User: The target is ribosomal protein S18 acetylase RimI, from Verrucomicrobiota.

Target sequence: MVDLVKVSLRAARDNDRSFGFAVKKAAMRPYIEPAWGWDEAFQVEYHRKGWVKQRPQIITLDGADIGTIEIVRGEIGFHLGEFYLFPAYQRQGIGLHLMTALLRDADAAGLPIRLEVFRVNPVQSLYLRCGFRVTGEFKTHYRMERAPMPAVQP

Starting binder: MTEELKKLKEMVLEALDMVGDEEKKKKVREIAEDAKDAKEFLDEAEDILEELEIQIKNSGSSFEDSSIFDFQAKMILHQVKKFKKKLKKR

A model of the two together, with the target as the first chain:
Amino acid sequence: MVDLVKVSLRAARDNDRSFGFAVKKAAMRPYIEPAWGWDEAFQVEYHRKGWVKQRPQIITLDGADIGTIEIVRGEIGFHLGEFYLFPAYQRQGIGLHLMTALLRDADAAGLPIRLEVFRVNPVQSLYLRCGFRVTGEFKTHYRMERAPMPAVQP
Amino acid sequence: MTEELKKLKEMVLEALDMVGDEEKKKKVREIAEDAKDAKEFLDEAEDILEELEIQIKNSGSSFEDSSIFDFQAKMILHQVKKFKKKLKKR
């Protein structure tokens, strides 16, 4: 059982790039490969270029690196991307724990949150429980959005 | 080869559907149906996908959505170029 108090986020550094690719590959190759194929060299280079421009935060558990999360706040909303956990850490409440903080921030700002998720990825049940709804349907994935909740409730 | 080409045609149309470019989608469907060989389709698909990449890069109103669209477009373009290379060996 994971001690959620020990879950935290840290800034990614240049030398976290291979970790970021490893967790992306572990979490997403099962969905990317059947949909569009997997070319390792292309995926590594695409990841490298993205790491230069913008990086996710590193999710840690008791000091150990276990995943990534990227939250981008724009003028019209938040975008949740690069949200990956190594399989050993999935389905243990870590995702909901991190989402709770994001939901609070979005509500305080009065802004929606948007994301994309493969249709067949079971993580979408977490997003539905967090108040996301499907706002766009594509062959391989959904676009989902969550409206901010009113700040004051009885 | 035929199954690979069929899947690639579907992937190209999927990429264009993401940005809602009905003109390019119509063009790709017409080329996929009327092309005299695989090379003609792949040449046109490559050009259309390269135009799509520029459109995605220059879009200011789609900034939050551009990363997945960019990824998908670049990946599919890579697959088109890879398939063209296989045809040249024949």

All structures and outcomes here are predictions from a structural model, plausible but unverified by experiment.

What is the expected effect of the binder edit Met75Leu?

Expert: It is expected to leave binding about the same. On helix 4, leucine rests against target Trp36 and Phe42 just as methionine does, so either hydrophobic side chain seems to suit this aromatic patch. The starting binder remains the working design.

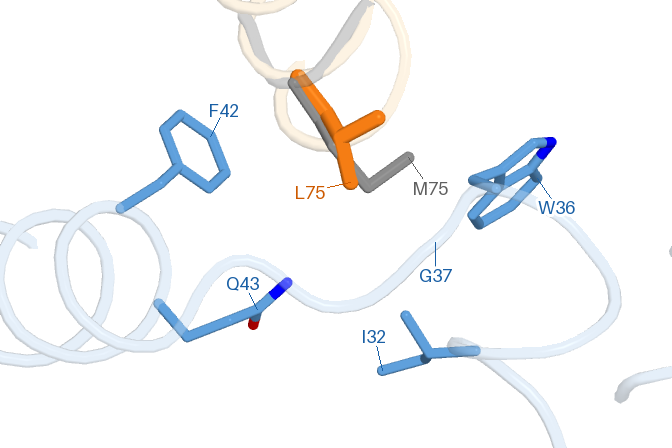
Met75Leu, with the old side chain in gray, the new one in orange, and target residues including Trp36 and Phe42 in blue. Throughout, dashed lines are the polar contacts of just the one model drawn; some don't hold up in repeat predictions, and the text doesn't count them.

User: Would Met18Tyr be a step backward?

Expert: Yes, predicted binding worsens. This helix 1 position still touches target Phe138 and His141, and tyrosine adds a hydrogen bond to target Thr140. However, binder Glu10 loses its salt bridge to target Lys139, and binder Met11 leaves target Trp36. Fitting the ring may cost more than it gains, and Met18 stays.

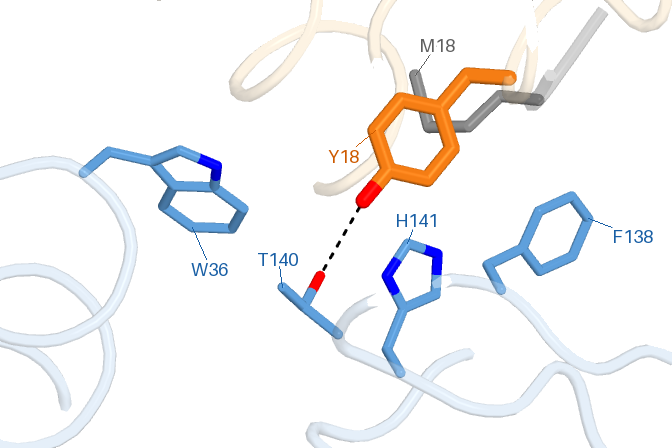
Met18Tyr beside target Phe138, Thr140 and His141.

User: Does the Glu64Gln variant bind less well than the working design?

Expert: No, it is predicted to bind about as well. This loop residue gives up its contact with target His79 and its salt bridge to target Arg114. Binder Phe69 meanwhile settles against target Phe138 and His141, perhaps compensating. The edit is not kept.

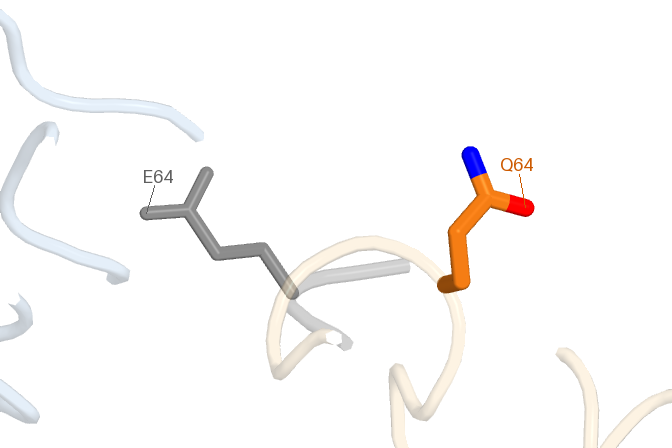
Glu64Gln, with the old binder overlaid on the new pose and no target residue near enough to draw.

User: What happens to binding with Asp17Ile?

Expert: Modelled binding decreases. The helix 1 aspartate only grazes target Phe138, and isoleucine finds no lasting partner. The cost may be indirect: despite gains elsewhere, binder Met11, Glu14 and Met18 lose interactions with target Trp36, Thr140 and Phe138, respectively. Asp17 stays.

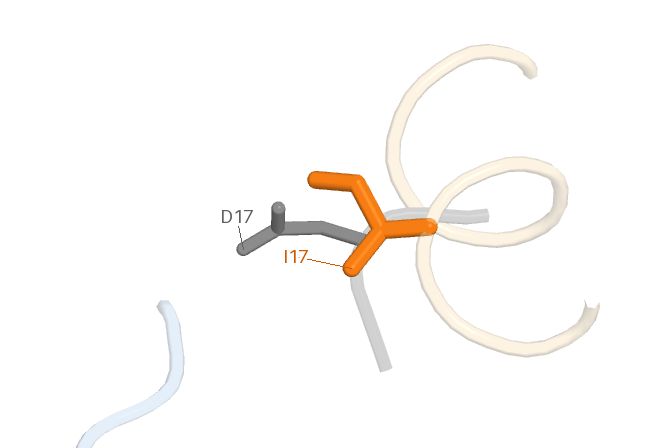
Asp17Ile, with no target residue near enough to draw.

User: How is Met75Tyr expected to affect binding?

Expert: It is expected to enhance binding. Tyrosine keeps methionine's packing against target Trp36 and Phe42, extends it to Asp39, and hydrogen-bonds to the target backbone at Trp36, Gly37 and Asp39. A ring with a polar tip probably suits this spot, where aromatic side chains lie beside available backbone groups. This becomes the working design.

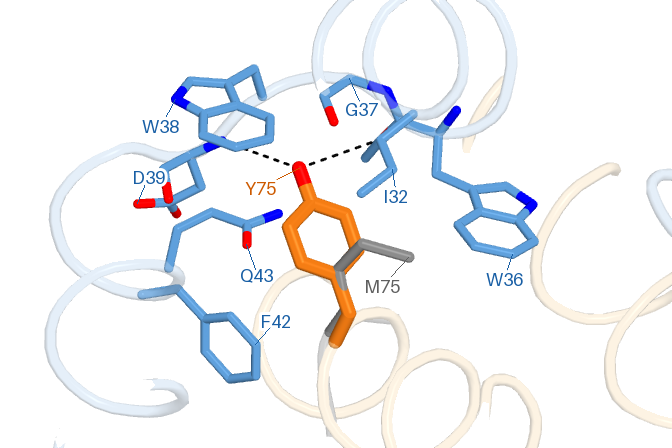
Met75Tyr among target Trp36, Gly37, Asp39 and Phe42.

User: Would Lys7Ile, Phe63Glu and Glu64Asn together be a step backward?

Expert: Yes, computed binding worsens. On helix 1, Lys7Ile removes a hydrogen bond to the backbone of target Ala35. In the loop, Phe63Glu trades packing against target Val72, Phe78 and His79 for glancing contacts, and Glu64Asn removes the salt bridge to target Arg114. No single edit can be blamed, and the set is dropped.

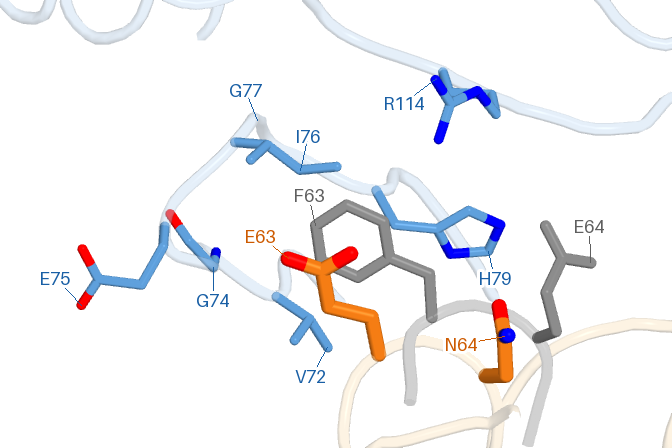
Phe63Glu and Glu64Asn near target Val72, His79 and Arg114.

User: Does a design with Lys7Ile, Phe71Tyr and Gln72Ile bind less well than the working design?

Expert: No, it is predicted to bind better, in a shifted pose. Ile7 again lacks lysine's hydrogen bond. On helix 4, Tyr71 keeps phenylalanine's contacts with target Ile32, Gln43 and Tyr46, exchanges Trp36 and Phe42 for Lys24, and hydrogen-bonds to Gln43. Binder Ile72 touches target Ile32, Trp36 and His141, where glutamine packed only against Trp36.

A better fit to this largely hydrophobic surface is a plausible reason, though the edits' contributions cannot be separated. All three join Tyr75 in the working design.

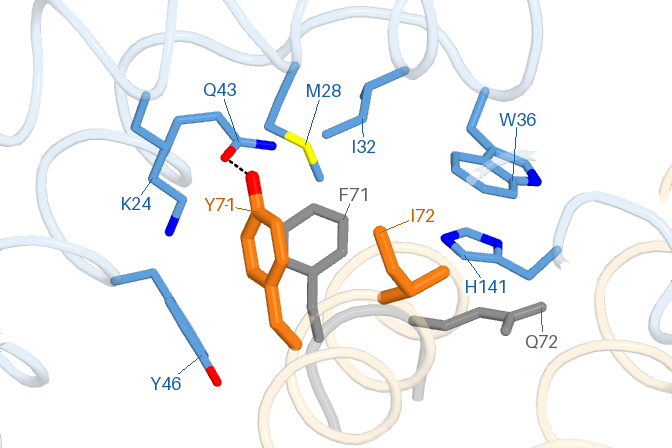
Phe71Tyr and Gln72Ile with target Lys24, Ile32, Trp36, Gln43, Tyr46 and His141.

User: What is the expected effect of Glu33Lys, Glu40Asp and Ile68Leu?

Expert: They are expected to diminish binding. Binder positions 33 and 40, on helices 2 and 3, have no stable target contact before or after. On helix 4, Leu68 keeps target Glu116 but swaps Gly81 for Phe118, while the preceding binder loop loses hydrogen bonds to target Lys53, His79 and Arg114. That loosening may explain the result, and none of the edits is kept.

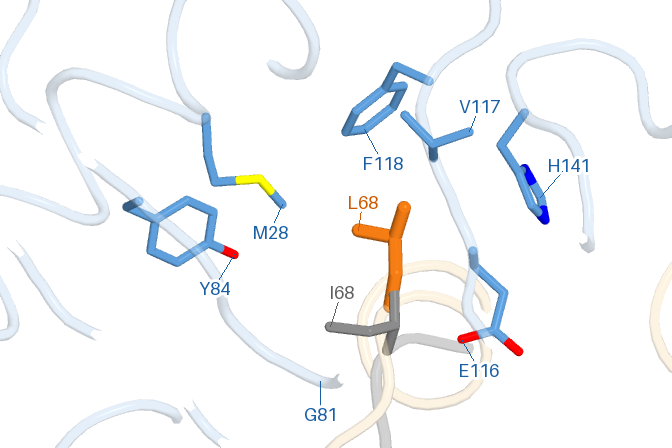
Ile68Leu near target Gly81, Glu116 and Phe118.

User: Would Ser62Leu, Glu64Asp and Ile72Lys set the binder back?

Expert: Yes, predicted binding worsens greatly, and the pose moves. In the loop, Leu62 lies against target Gly77 and His79, where serine only brushed His79, but Asp64 loses glutamate's contact with target Ile76. Lys72 retains only target Trp36 of isoleucine's partners. A charge in that hydrophobic site is a likely cost, although this design does not isolate it. The working design stands.

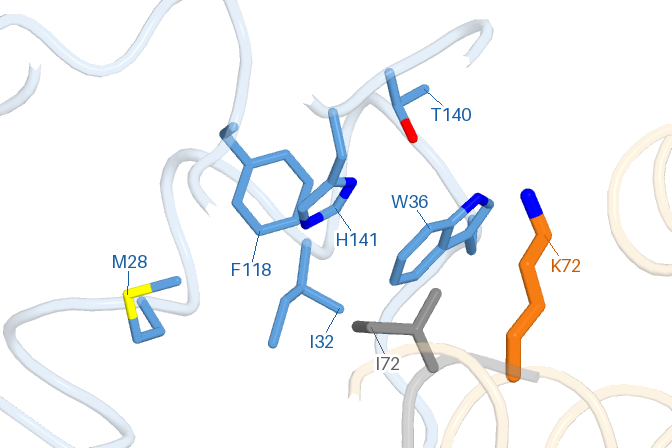
Ile72Lys with target Ile32, Trp36 and His141.

User: Does the Glu64Arg variant bind less well?

Expert: Yes, less well in the model. Glutamate leans on target Ile76, whereas arginine merely skims target Arg114, a like charge. Binder Asn58 and Ser61 also lose their hydrogen bonds to target Lys53 and His79, suggesting a disturbed loop. Glu64 stays.

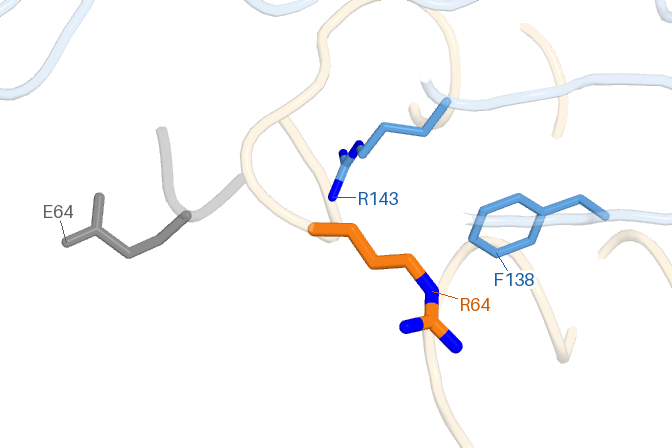
Glu64Arg near target Phe138 and Arg143, with the old binder overlaid on the new pose.

User: What happens with Ile68Leu alone?

Expert: Predicted binding decreases, so this edit is unfavorable even by itself. Leucine keeps target Glu116 but loses Gly81, and binder Glu14 loses its packing and backbone hydrogen bond with target Thr140. Isoleucine branches closer to the backbone, and that shape seems to fit better here. Ile68 stays.

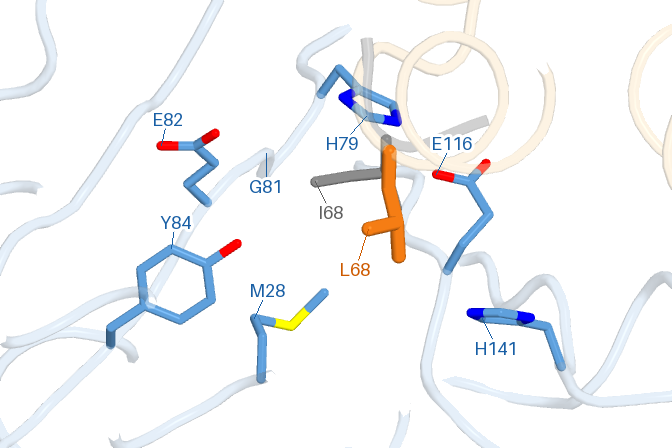
Ile68Leu near target His79, Gly81 and Glu116.

User: What should I expect from Lys9Leu, Glu51Gln and Ser66Ala?

Expert: They are expected to diminish binding sharply. Binder positions 9 and 51, on helices 1 and 3, make no lasting target contact in either form. In the loop, alanine cannot form serine's hydrogen bond to target Glu116, and the pose shifts. That makes Ser66Ala the main suspect, without proving it responsible. The set is discarded.

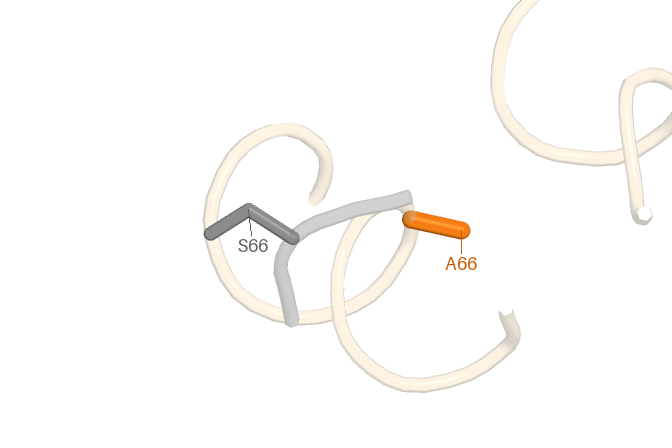
Ser66Ala, with the old binder overlaid on the new pose and no target residue near enough to draw.

User: Would Ser66Ala by itself be a step backward?

Expert: Yes, a large one in predicted binding. Alanine touches target His79, but the hydrogen bond to target Glu116 is gone. The pose again shifts, and binder Asn58 and Ser61 lose their bonds to target Lys53 and His79. The serine hydroxyl appears to anchor the loop, and Ser66 stays.

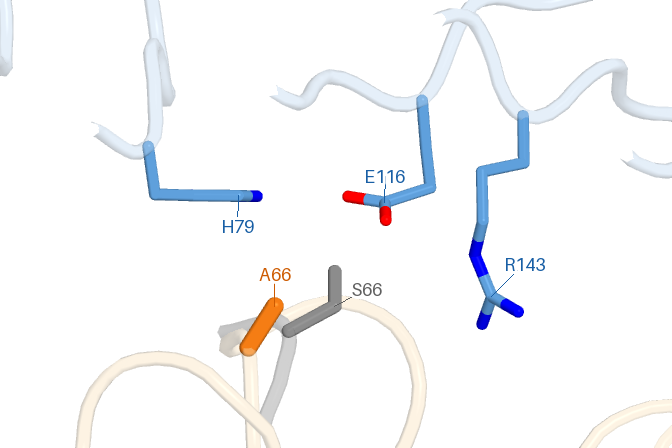
Ser66Ala with target His79, Glu116 and Arg143.

User: Does a design with Glu10Trp, Gly60Asn and Gln79Phe bind less well than the working design?

Expert: Yes, it is predicted to bind far less well. On helix 1, Trp10 covers target Ala35, Trp36, Lys139 and Thr140, where glutamate hardly reached Lys139. In the loop, Asn60 loses glycine's faint contact with target Gln54. On helix 4, Phe79 replaces a hydrogen bond to the backbone of target Trp36 with packing against Trp36 and Gly37.

Binder Glu14 and Met18 also lose contacts with target Thr140 and His141, but the contacts do not clearly explain so large a drop. None of the edits is kept.

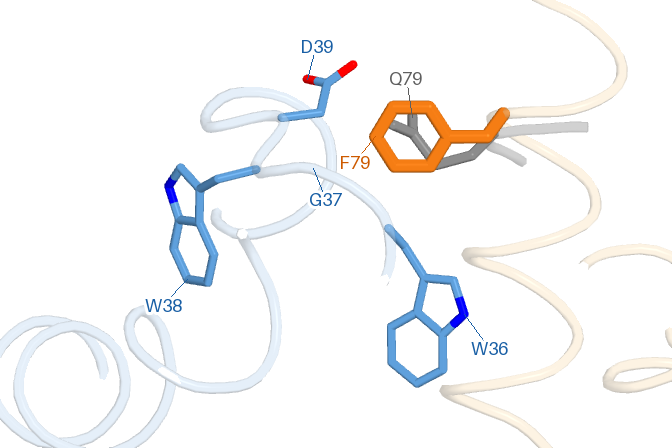
Gln79Phe beside target Trp36, Gly37, Trp38 and Asp39.

User: What happens to binding with Glu64Pro?

Expert: Computed binding decreases. Proline loses glutamate's contact with target Ile76, binder Phe63 leaves that same residue, and loop hydrogen bonds to target Lys53 and His79 disappear. Proline's restricted backbone may distort the loop. Glu64 stays.

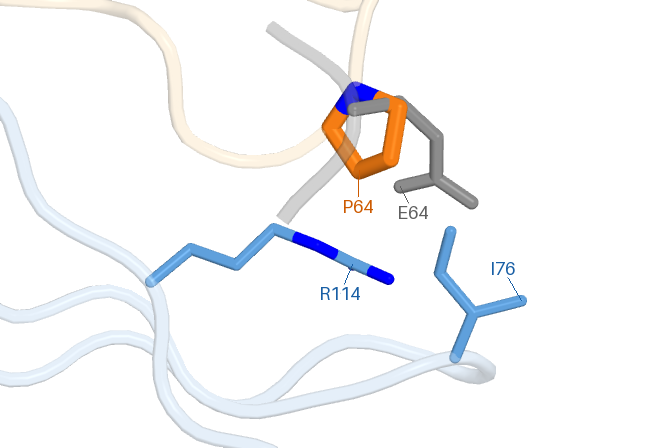
Glu64Pro near target Ile76 and Arg114.

User: What is the expected effect of Ile72Arg?

Expert: It is expected to diminish binding greatly. Like lysine, arginine keeps target Trp36 but loses Ile32 and His141, and the pose shifts. This single edit supports the inference that the site accommodates a long, positively charged side chain poorly. Ile72 stays.

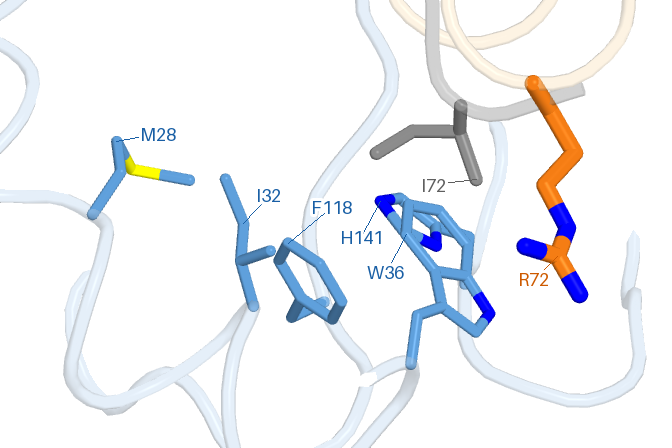
Ile72Arg with target Met28, Ile32, Trp36 and His141.

User: Which design is best overall?

Expert: The one carrying Lys7Ile, Phe71Tyr, Gln72Ile and Met75Tyr. It is predicted to bind far better than the starting binder, with a confidently modelled interface.

Final sequence: MTEELKILKEMVLEALDMVGDEEKKKKVREIAEDAKDAKEFLDEAEDILEELEIQIKNSGSSFEDSSIFDYIAKYILHQVKKFKKKLKKR

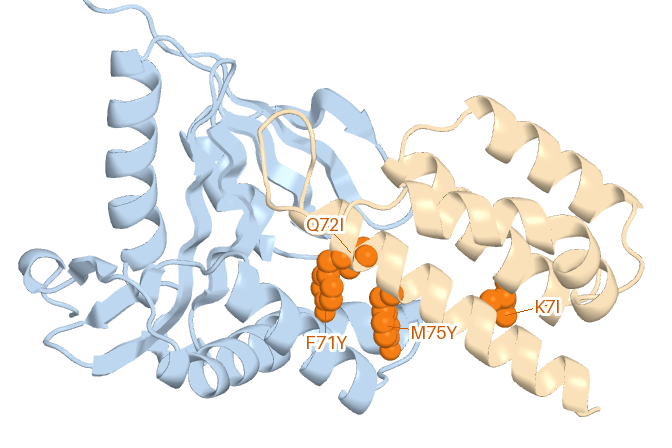
The whole final complex, with the target pale blue, the binder pale orange and side chains that differ from the start as orange spheres.

User: What does this target want from a binder?

Expert: The predictions favor a helix 4 that covers target Ile32, Trp36, Phe42 and Tyr46. Tyrosine at binder position 75 is the clearest single gain, pairing aromatic packing with hydrogen bonds to the target backbone. Binder Tyr71 and the hydrophobic Ile72 are favored as part of a joint change, and position 68 prefers isoleucine to leucine.

In the binder loop, they favor the Ser66 hydroxyl facing target Glu116, and keeping Phe63 and Glu64, although glutamine at 64 is tolerated in the starting design. On helix 1, they favor keeping Asp17 and Met18 beside target Phe138 and His141.

They disfavor a positive charge at binder position 72, alanine at 66, arginine or proline at 64, isoleucine at 17 and tyrosine at 18. Extra local contact is not enough, since a larger side chain can gain partners while the rest of the interface loses them.